The target was human Death domain-associated protein 6, in this sequence: GPLGSGKKCYKLENEKLFEEFLELCKMQTADHPEVVPFLYNRQQRAHSLFLASAEFCNILSRVLSRARSRPAKLYVYINELCTVLKAHSAKKKLN

The starting binder was a nanobody, numbered sequentially along its chain like the target: EVQLVESGGGLVQAGGSLRLSCVASGITLSGRLTAWYRQPPGNERDWVATIHDDDTDYADSVKGRFTVSRDNAKNTLYLQMNSLEPEDTATYYCWDFNNEIWGQGTLVTVSS

Folding the sequences together gives this model.
């Protein structure tokens, strides 16, 4: 929900969930070493309000849970996360 | 059936240019995380460039010389290769991350 309405799904929880997803990717995309840096760059460019949102928490929790249970679909979840982060891009420092 | 078909490879002198194409069928490339890789003779495949939406990234060895792009209307991924060097000799492959599919590859030979 909005600021101050939710519990641990916000900024700190989202940072933890994102790092967990990155660690999973590091273990499972060794043949494609560019994937983790690309995903990290997308996160670094997203709006801080989205990164702290319950919406992002729900997305991260879902993709992480599914990636752990269906590792063969990992790249589908990576693409989904990249798309969501792009949609909430804050534009890198006006140039 | 999902298919990726690379083309545009050939023999070129060092310093020359080539544009590779990767035509997709059975999937829509718009908005997809896709990449170019290359396999030099007798070596493993190396990452070359990645594109997602309008964001791109490049291996250090090709940065400034190669440009990846996509034409959504033609459902085609491109790799523009300029200032080619003999070390760029390889079979070039496009790759779709979601379906984990390689194309058949297109051979680029750069002569000195």
């Amino acid at each position: 929900g909005p600021l101050g309405s939710g519990k641990k799904c916000y900024k700190l929880e989202n940072e933890k969930l994102f790092e967990e997803f990155l660690e999973l990717c590091k273990m499972q995309t060794a043949d494609h070493p560019e994937v983790v840096p690309f995903l990290y760059n997308r996160q670094q460019r997203a709006h801080s309000l989205f990164l702290a949102s319950a919406e992002f928490c729900n997305i991260l929790s879902r993709v992480l849970s599914r990636a752990r249970s269906r590792p063969a679909k990992l790249y589908v979840y990576i693409n989904e996360l990249c798309t969501v982060l792009k949609a909430h891009s804050a534009k890198k420092k006006l140039n | 059936e999902v298919q990726l078909v690379e083309s545009g490879g050939g023999l070129v002198q060092a310093g020359g240019s080539l544009r590779l194409s990767c035509v997709a069928s059975g999937i829509t490339l718009s908005g997809r995380l896709t990449a170019w890789y290359r396999q030099p003779p007798g070596n493993e495949r190396d990452w070359v460039a990645t594109i997602h939406d309008d964001d791109t990234d490049y291996a250090d060895s090709v940065k400034g010389r190669f440009t990846v792009s996509r034409d959504n209307a033609k459902n085609t991924l491109y790799l523009q290769m300029n200032s080619l060097e003999p070390e760029d000799t390889a079979t070039y492959y496009c790759w779709d991350f979601n379906n984990e599919i390689w194309g058949q590859g297109t051979l680029v030979t750069v002569s000195s």

All structures here were predicted by computer, and every outcome was calculated from the modelled interface rather than measured.

The first round combined R32F, H52N and F97L in the binder, and the design ranked worse. In the parent, the best design so far, R32 only grazed target N79. H52 lay against the target's F38, R42 and C82 and hydrogen-bonded to R42 and T83, while F97 touched its H32, V35 and Y75. The variant had no reliable pose, and no single replacement could be blamed.

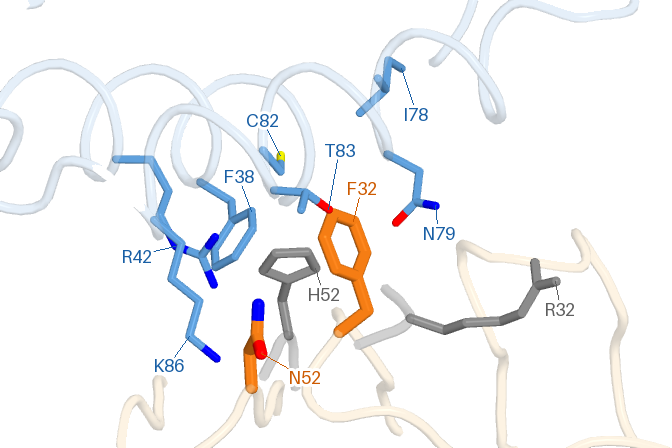
H52N and R32F near target F38, R42, N79 and T83, with old side chains gray, new ones orange and target residues blue. These views use one predicted model apiece and draw its polar contacts as dashes; the text counts only contacts that most of the models share.

Next came H52T alone, which weakened predicted binding. The model could not place this variant with confidence. Threonine is short and branched, so it may have been unable to reach across target F38 and C82 as the histidine ring had.

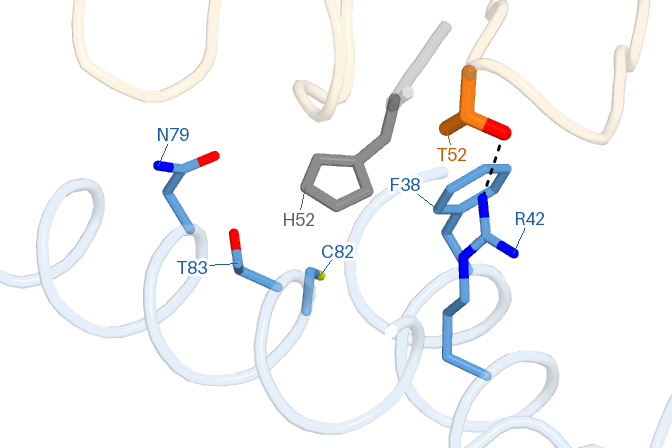
H52T beside target F38, R42, C82 and T83.

With T50D, the modelled interaction became much weaker. Binder T50, in CDR2, had rested against target F38. No dependable pose emerged, but aspartate would put a charge beside that aromatic ring and near the target's acidic E34, probably a poor setting for it.

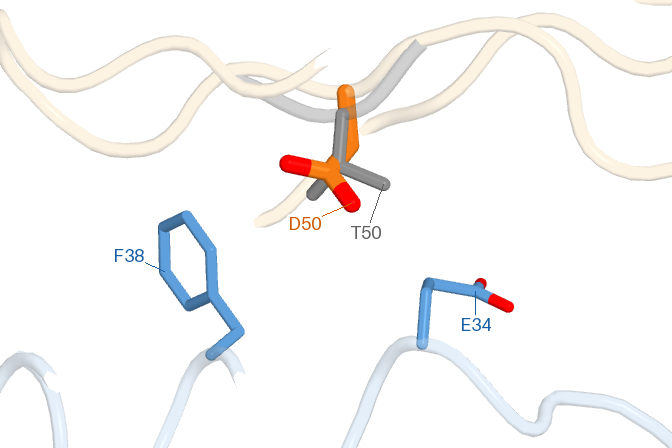
T50D laid onto the parent's pose, with target E34 and F38.

The fourth round brought L33H, F97Y and E100I together and ranked far worse. Binder L33, in CDR1, had touched target F38 and hydrogen-bonded through its backbone to N79. In CDR3, F97 and E100 had both leaned on target Y75. With the variant's placement uncertain, the three effects could not be separated.

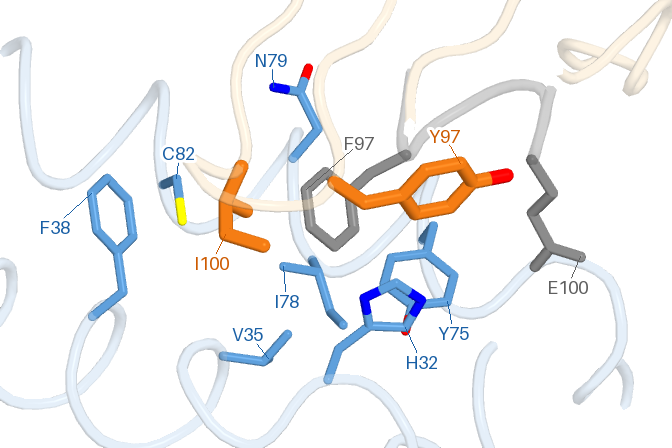
F97Y and E100I with target H32, V35 and Y75.

D55R, D57Y and W95F were together computed to be strongly unfavorable. Binder D55 had formed salt bridges with the target's R42, R45 and K86, D57 had touched F38, and W95 had lain against H32. Arginine facing that basic cluster could have been repelled, though no trustworthy pose was available to check this.

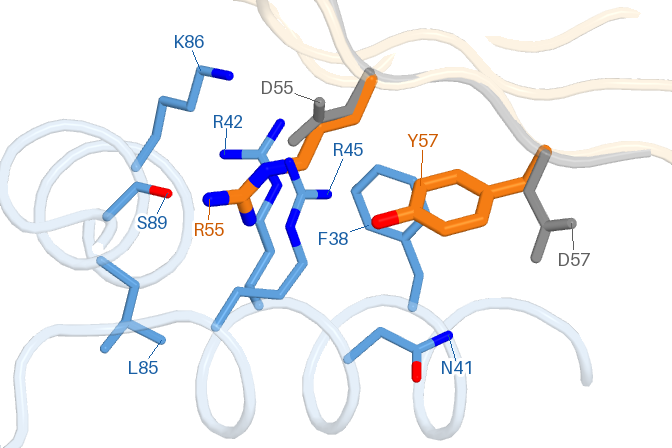
D55R and D57Y laid onto the parent's pose, near target F38, R42, R45 and K86.

L33P followed, and predicted binding was weaker. Proline restricts the backbone and lacks an amide hydrogen, so it may have disturbed the backbone bond to target N79, besides offering less side chain to F38. The new pose was too uncertain to tell.

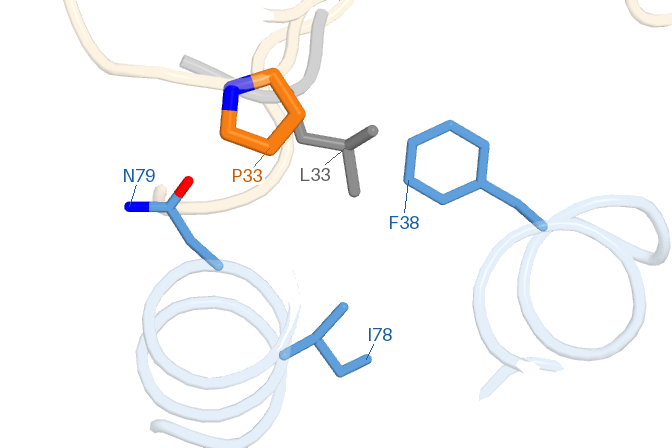
L33P beside target F38, I78 and N79.

In the seventh round, D55N made the modelled interaction much stronger. Asparagine stayed against target R42 but gave up the salt bridges, and binder H52 also lost touch with R42. Elsewhere, binder G31 gained a backbone hydrogen bond to target N79, and binder Y37 settled against E34. Perhaps removing a charge from the crowded acidic CDR2 loop let the nanobody sit better, though the contacts did not fully explain the gain. This design became the parent.

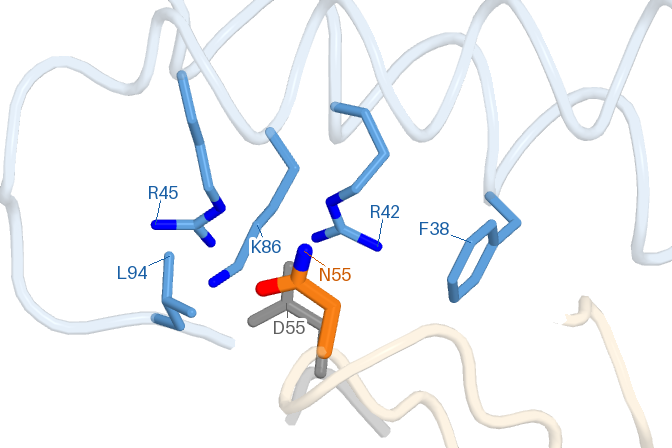
D55N with target R42, R45 and K86.

On that parent, D57F ranked far worse. The aspartate had touched target F38, and a second aromatic ring might seem a natural partner, yet the model found no convincing pose. The target's polar N41 and R42 also border this spot, which may make it unsuitable for a bulky nonpolar ring.

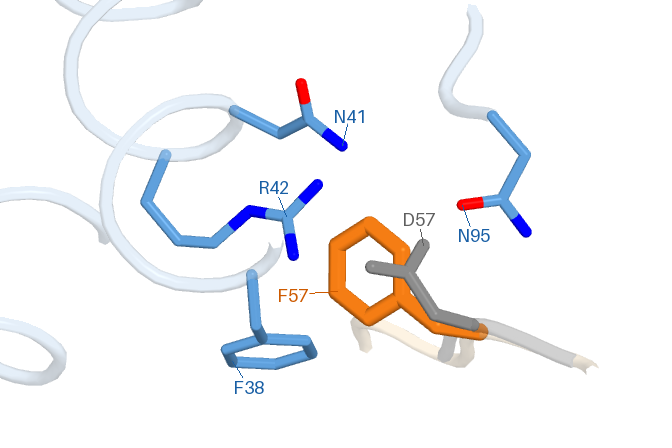
D57F laid onto the parent's pose, near target F38, N41 and R42.

Predicted binding was much weaker with L33V, T56P and E100V. Binder L33 had touched target F38, T56 had only brushed it, and E100 had rested on Y75. Shorter side chains or a proline stiffening CDR2 could each have mattered, but the unresolved pose left the cause open.

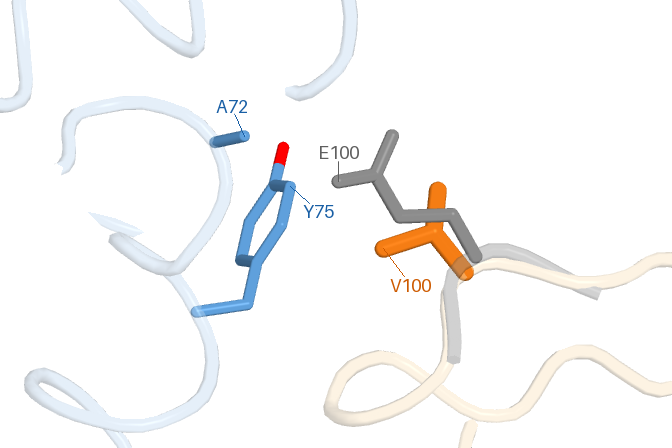
E100V laid onto the parent's pose, with target A72 and Y75.

The tenth round, D54I, was computed to be strongly unfavorable. Binder D54 had made a salt bridge with target K86, whereas isoleucine kept no lasting contact with the target. Binder N55 picked up a contact with F38, evidently too little to compensate. The charge pairing at position 54 therefore seemed valuable.

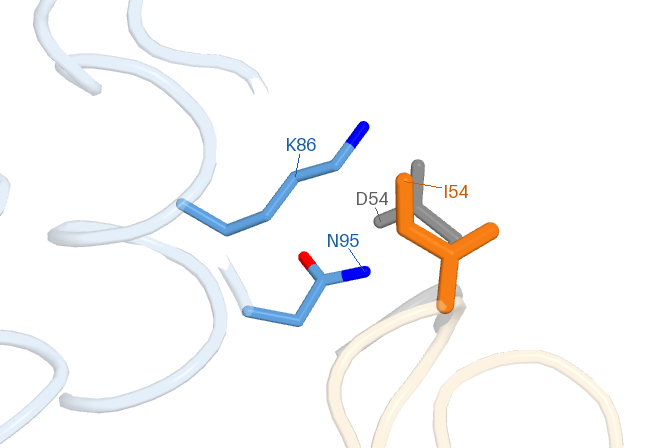
D54I with target K86 and N95.

T56S, F97L and N98I together left the modelled interaction much weaker. Binder T56 had been marginal, but F97 had covered target H32, V35 and Y75, and N98 had touched V76 and N79. Losing the ring at 97 was a plausible cause, although F97L was never tested alone and this pose was unreliable.

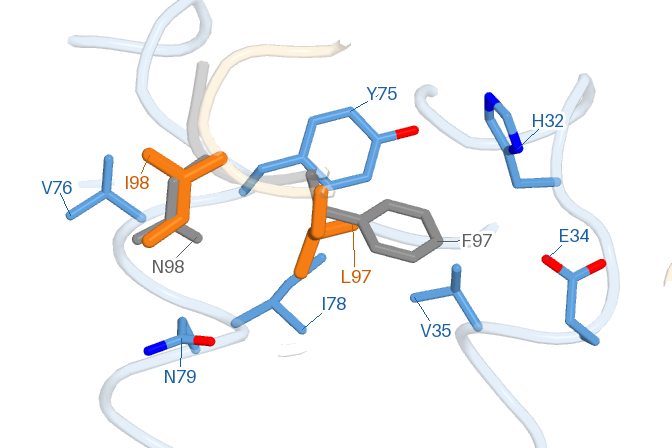
F97L and N98I near target H32, V35, Y75, V76 and N79.

The combination of L33I, T56V and D57T ranked far worse. All three binder positions had bordered target F38, with T56 hardly in contact. The new side chains all branch close to the backbone and might have fitted poorly around that ring, but the model gave no firm placement to confirm it.

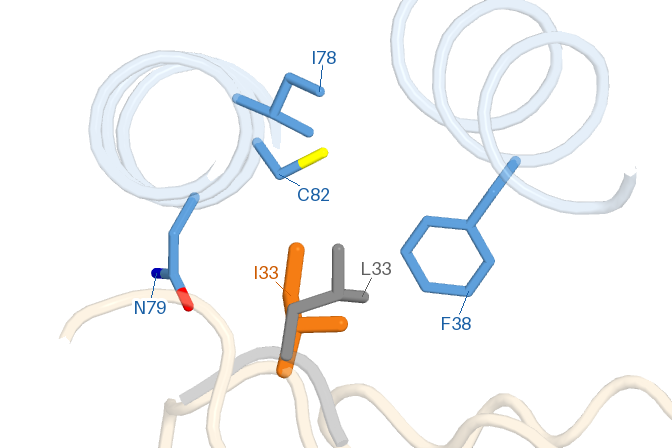
L33I beside target F38, I78, N79 and C82.

Round thirteen tried F97Y by itself, and predicted binding grew stronger. Tyrosine preserved the ring's contacts with target H32, V35 and Y75, and also reached E34, forming a hydrogen bond there. Its hydroxyl apparently added a polar link without sacrificing packing. The replacement was carried forward, and it suggested that the fourth round had suffered from L33H, E100I or the different parent.

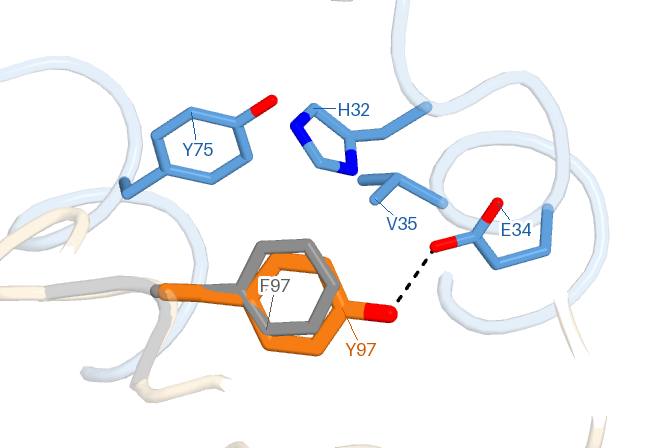
F97Y with target H32, E34, V35 and Y75.

H52L, D57E and N98V then ranked better as a set. Binder L52 kept target F38 and C82 but let go of T83. The longer E57 still touched F38 and now reached a hydrogen bond with N41 and salt bridges with R42 and R45. V98 retained the contacts with V76 and N79. Binder L33 also gained packing against N79, and D53 paired with K86. No replacement could take sole credit, and all three entered the parent.

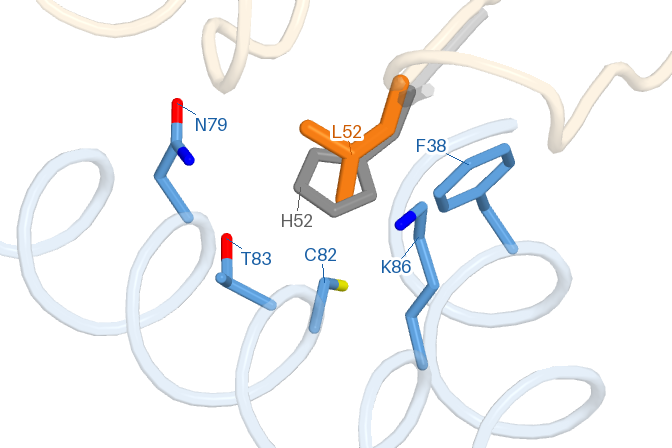
H52L beside target F38, C82 and T83.

N55D, E57G and V98N were jointly computed to be strongly unfavorable, and the pose shifted. Binder D55 recovered salt bridges with target R42 and R45, but glycine at 57 made no stable contact, and N98 only skimmed N79. Binder L33 lost its packing on N79, and Y97 its packing on H32. As in the seventh round, salt bridges from position 55 did not guarantee a better prediction.

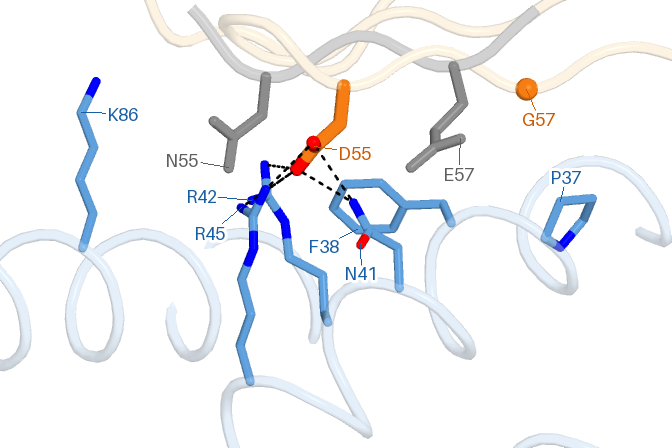
N55D and E57G near target F38, N41, R42 and R45.

With E100Y, the modelled interaction weakened. Tyrosine rested on target Y75 just as glutamate had, so the ring found no new partner. Across the interface, binder N55 lost the hydrogen bond it had by then formed with R42, and E57 lost its salt bridge with R45. The local contacts did not explain those distant losses.

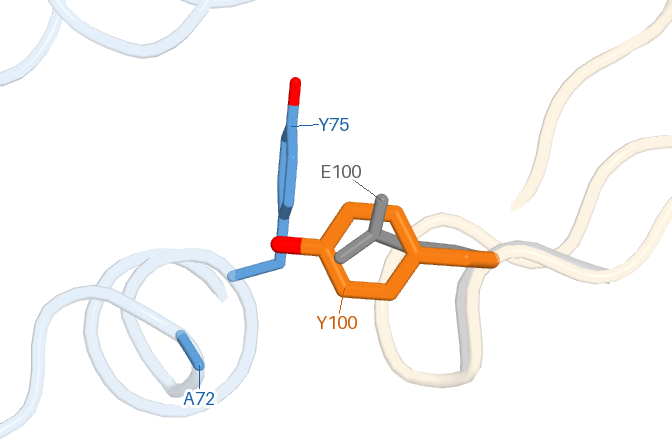
E100Y with target A72 and Y75.

Y97F reversed an earlier replacement, and predicted binding fell sharply. Phenylalanine still covered target H32, V35 and Y75 but no longer reached E34. Binder L33's packing on N79 and D53's salt bridge with K86 also disappeared. Because only a hydroxyl had been removed, this supported the value of the hydrogen bond to E34.

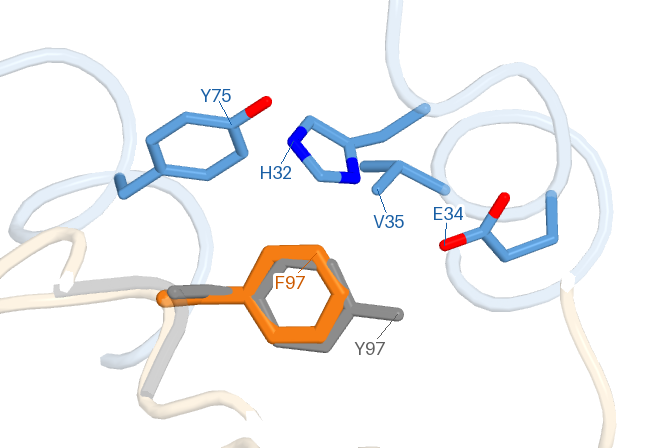
Y97F with target H32, E34, V35 and Y75.

In round eighteen, L33F ranked far worse. The ring kept leucine's contacts with target F38 and N79, including the backbone bond, and added V35 and I78. However, binder D53 lost its salt bridge with K86, and N55 lost contact with that lysine. The extra bulk may have nudged CDR2 out of position.

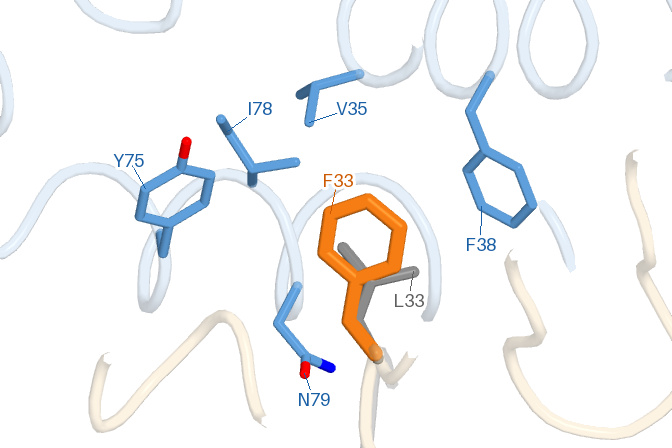
L33F among target V35, F38, I78 and N79.

The best design overall came from round fourteen and carried H52L, D55N, D57E, F97Y and N98V. It ranked far better than the start, with a confidently predicted interface.

Its sequence was: EVQLVESGGGLVQAGGSLRLSCVASGITLSGRLTAWYRQPPGNERDWVATILDDNTEYADSVKGRFTVSRDNAKNTLYLQMNSLEPEDTATYYCWDYVNEIWGQGTLVTVSS

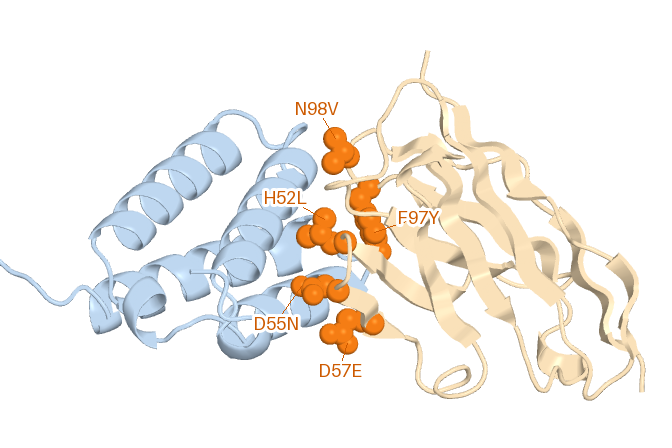
The final complex, with the target pale blue, the binder pale orange and side chains that differ from the start as orange spheres.

For this target, the predictions favored compact, uncharged side chains around its F38: the binder's L33, T50 and L52. Leucine at 33 outranked every alternative tried, although only proline and phenylalanine were tested alone. Beside it, the backbones of binder G31 and L33 bonded to target N79, with V98 against V76 and N79.

Around the target's H32 and E34, the modelled interface relied on aromatics: the binder's Y37, W47, W95, W102 and especially Y97, which combined ring packing with a hydrogen bond. The basic patch favored carefully placed acids, with binder D53 and D54 facing K86, E57 reaching R42 and R45, and a neutral N55 between them.

The predictions argued against an acid at binder position 50 or 55, threonine at 52, proline at 33, isoleucine in place of the acid at 54, and loss of the hydroxyl at 97. They also disfavored aromatic rings at 33, 57 and 100, even where a ring touched more of the target.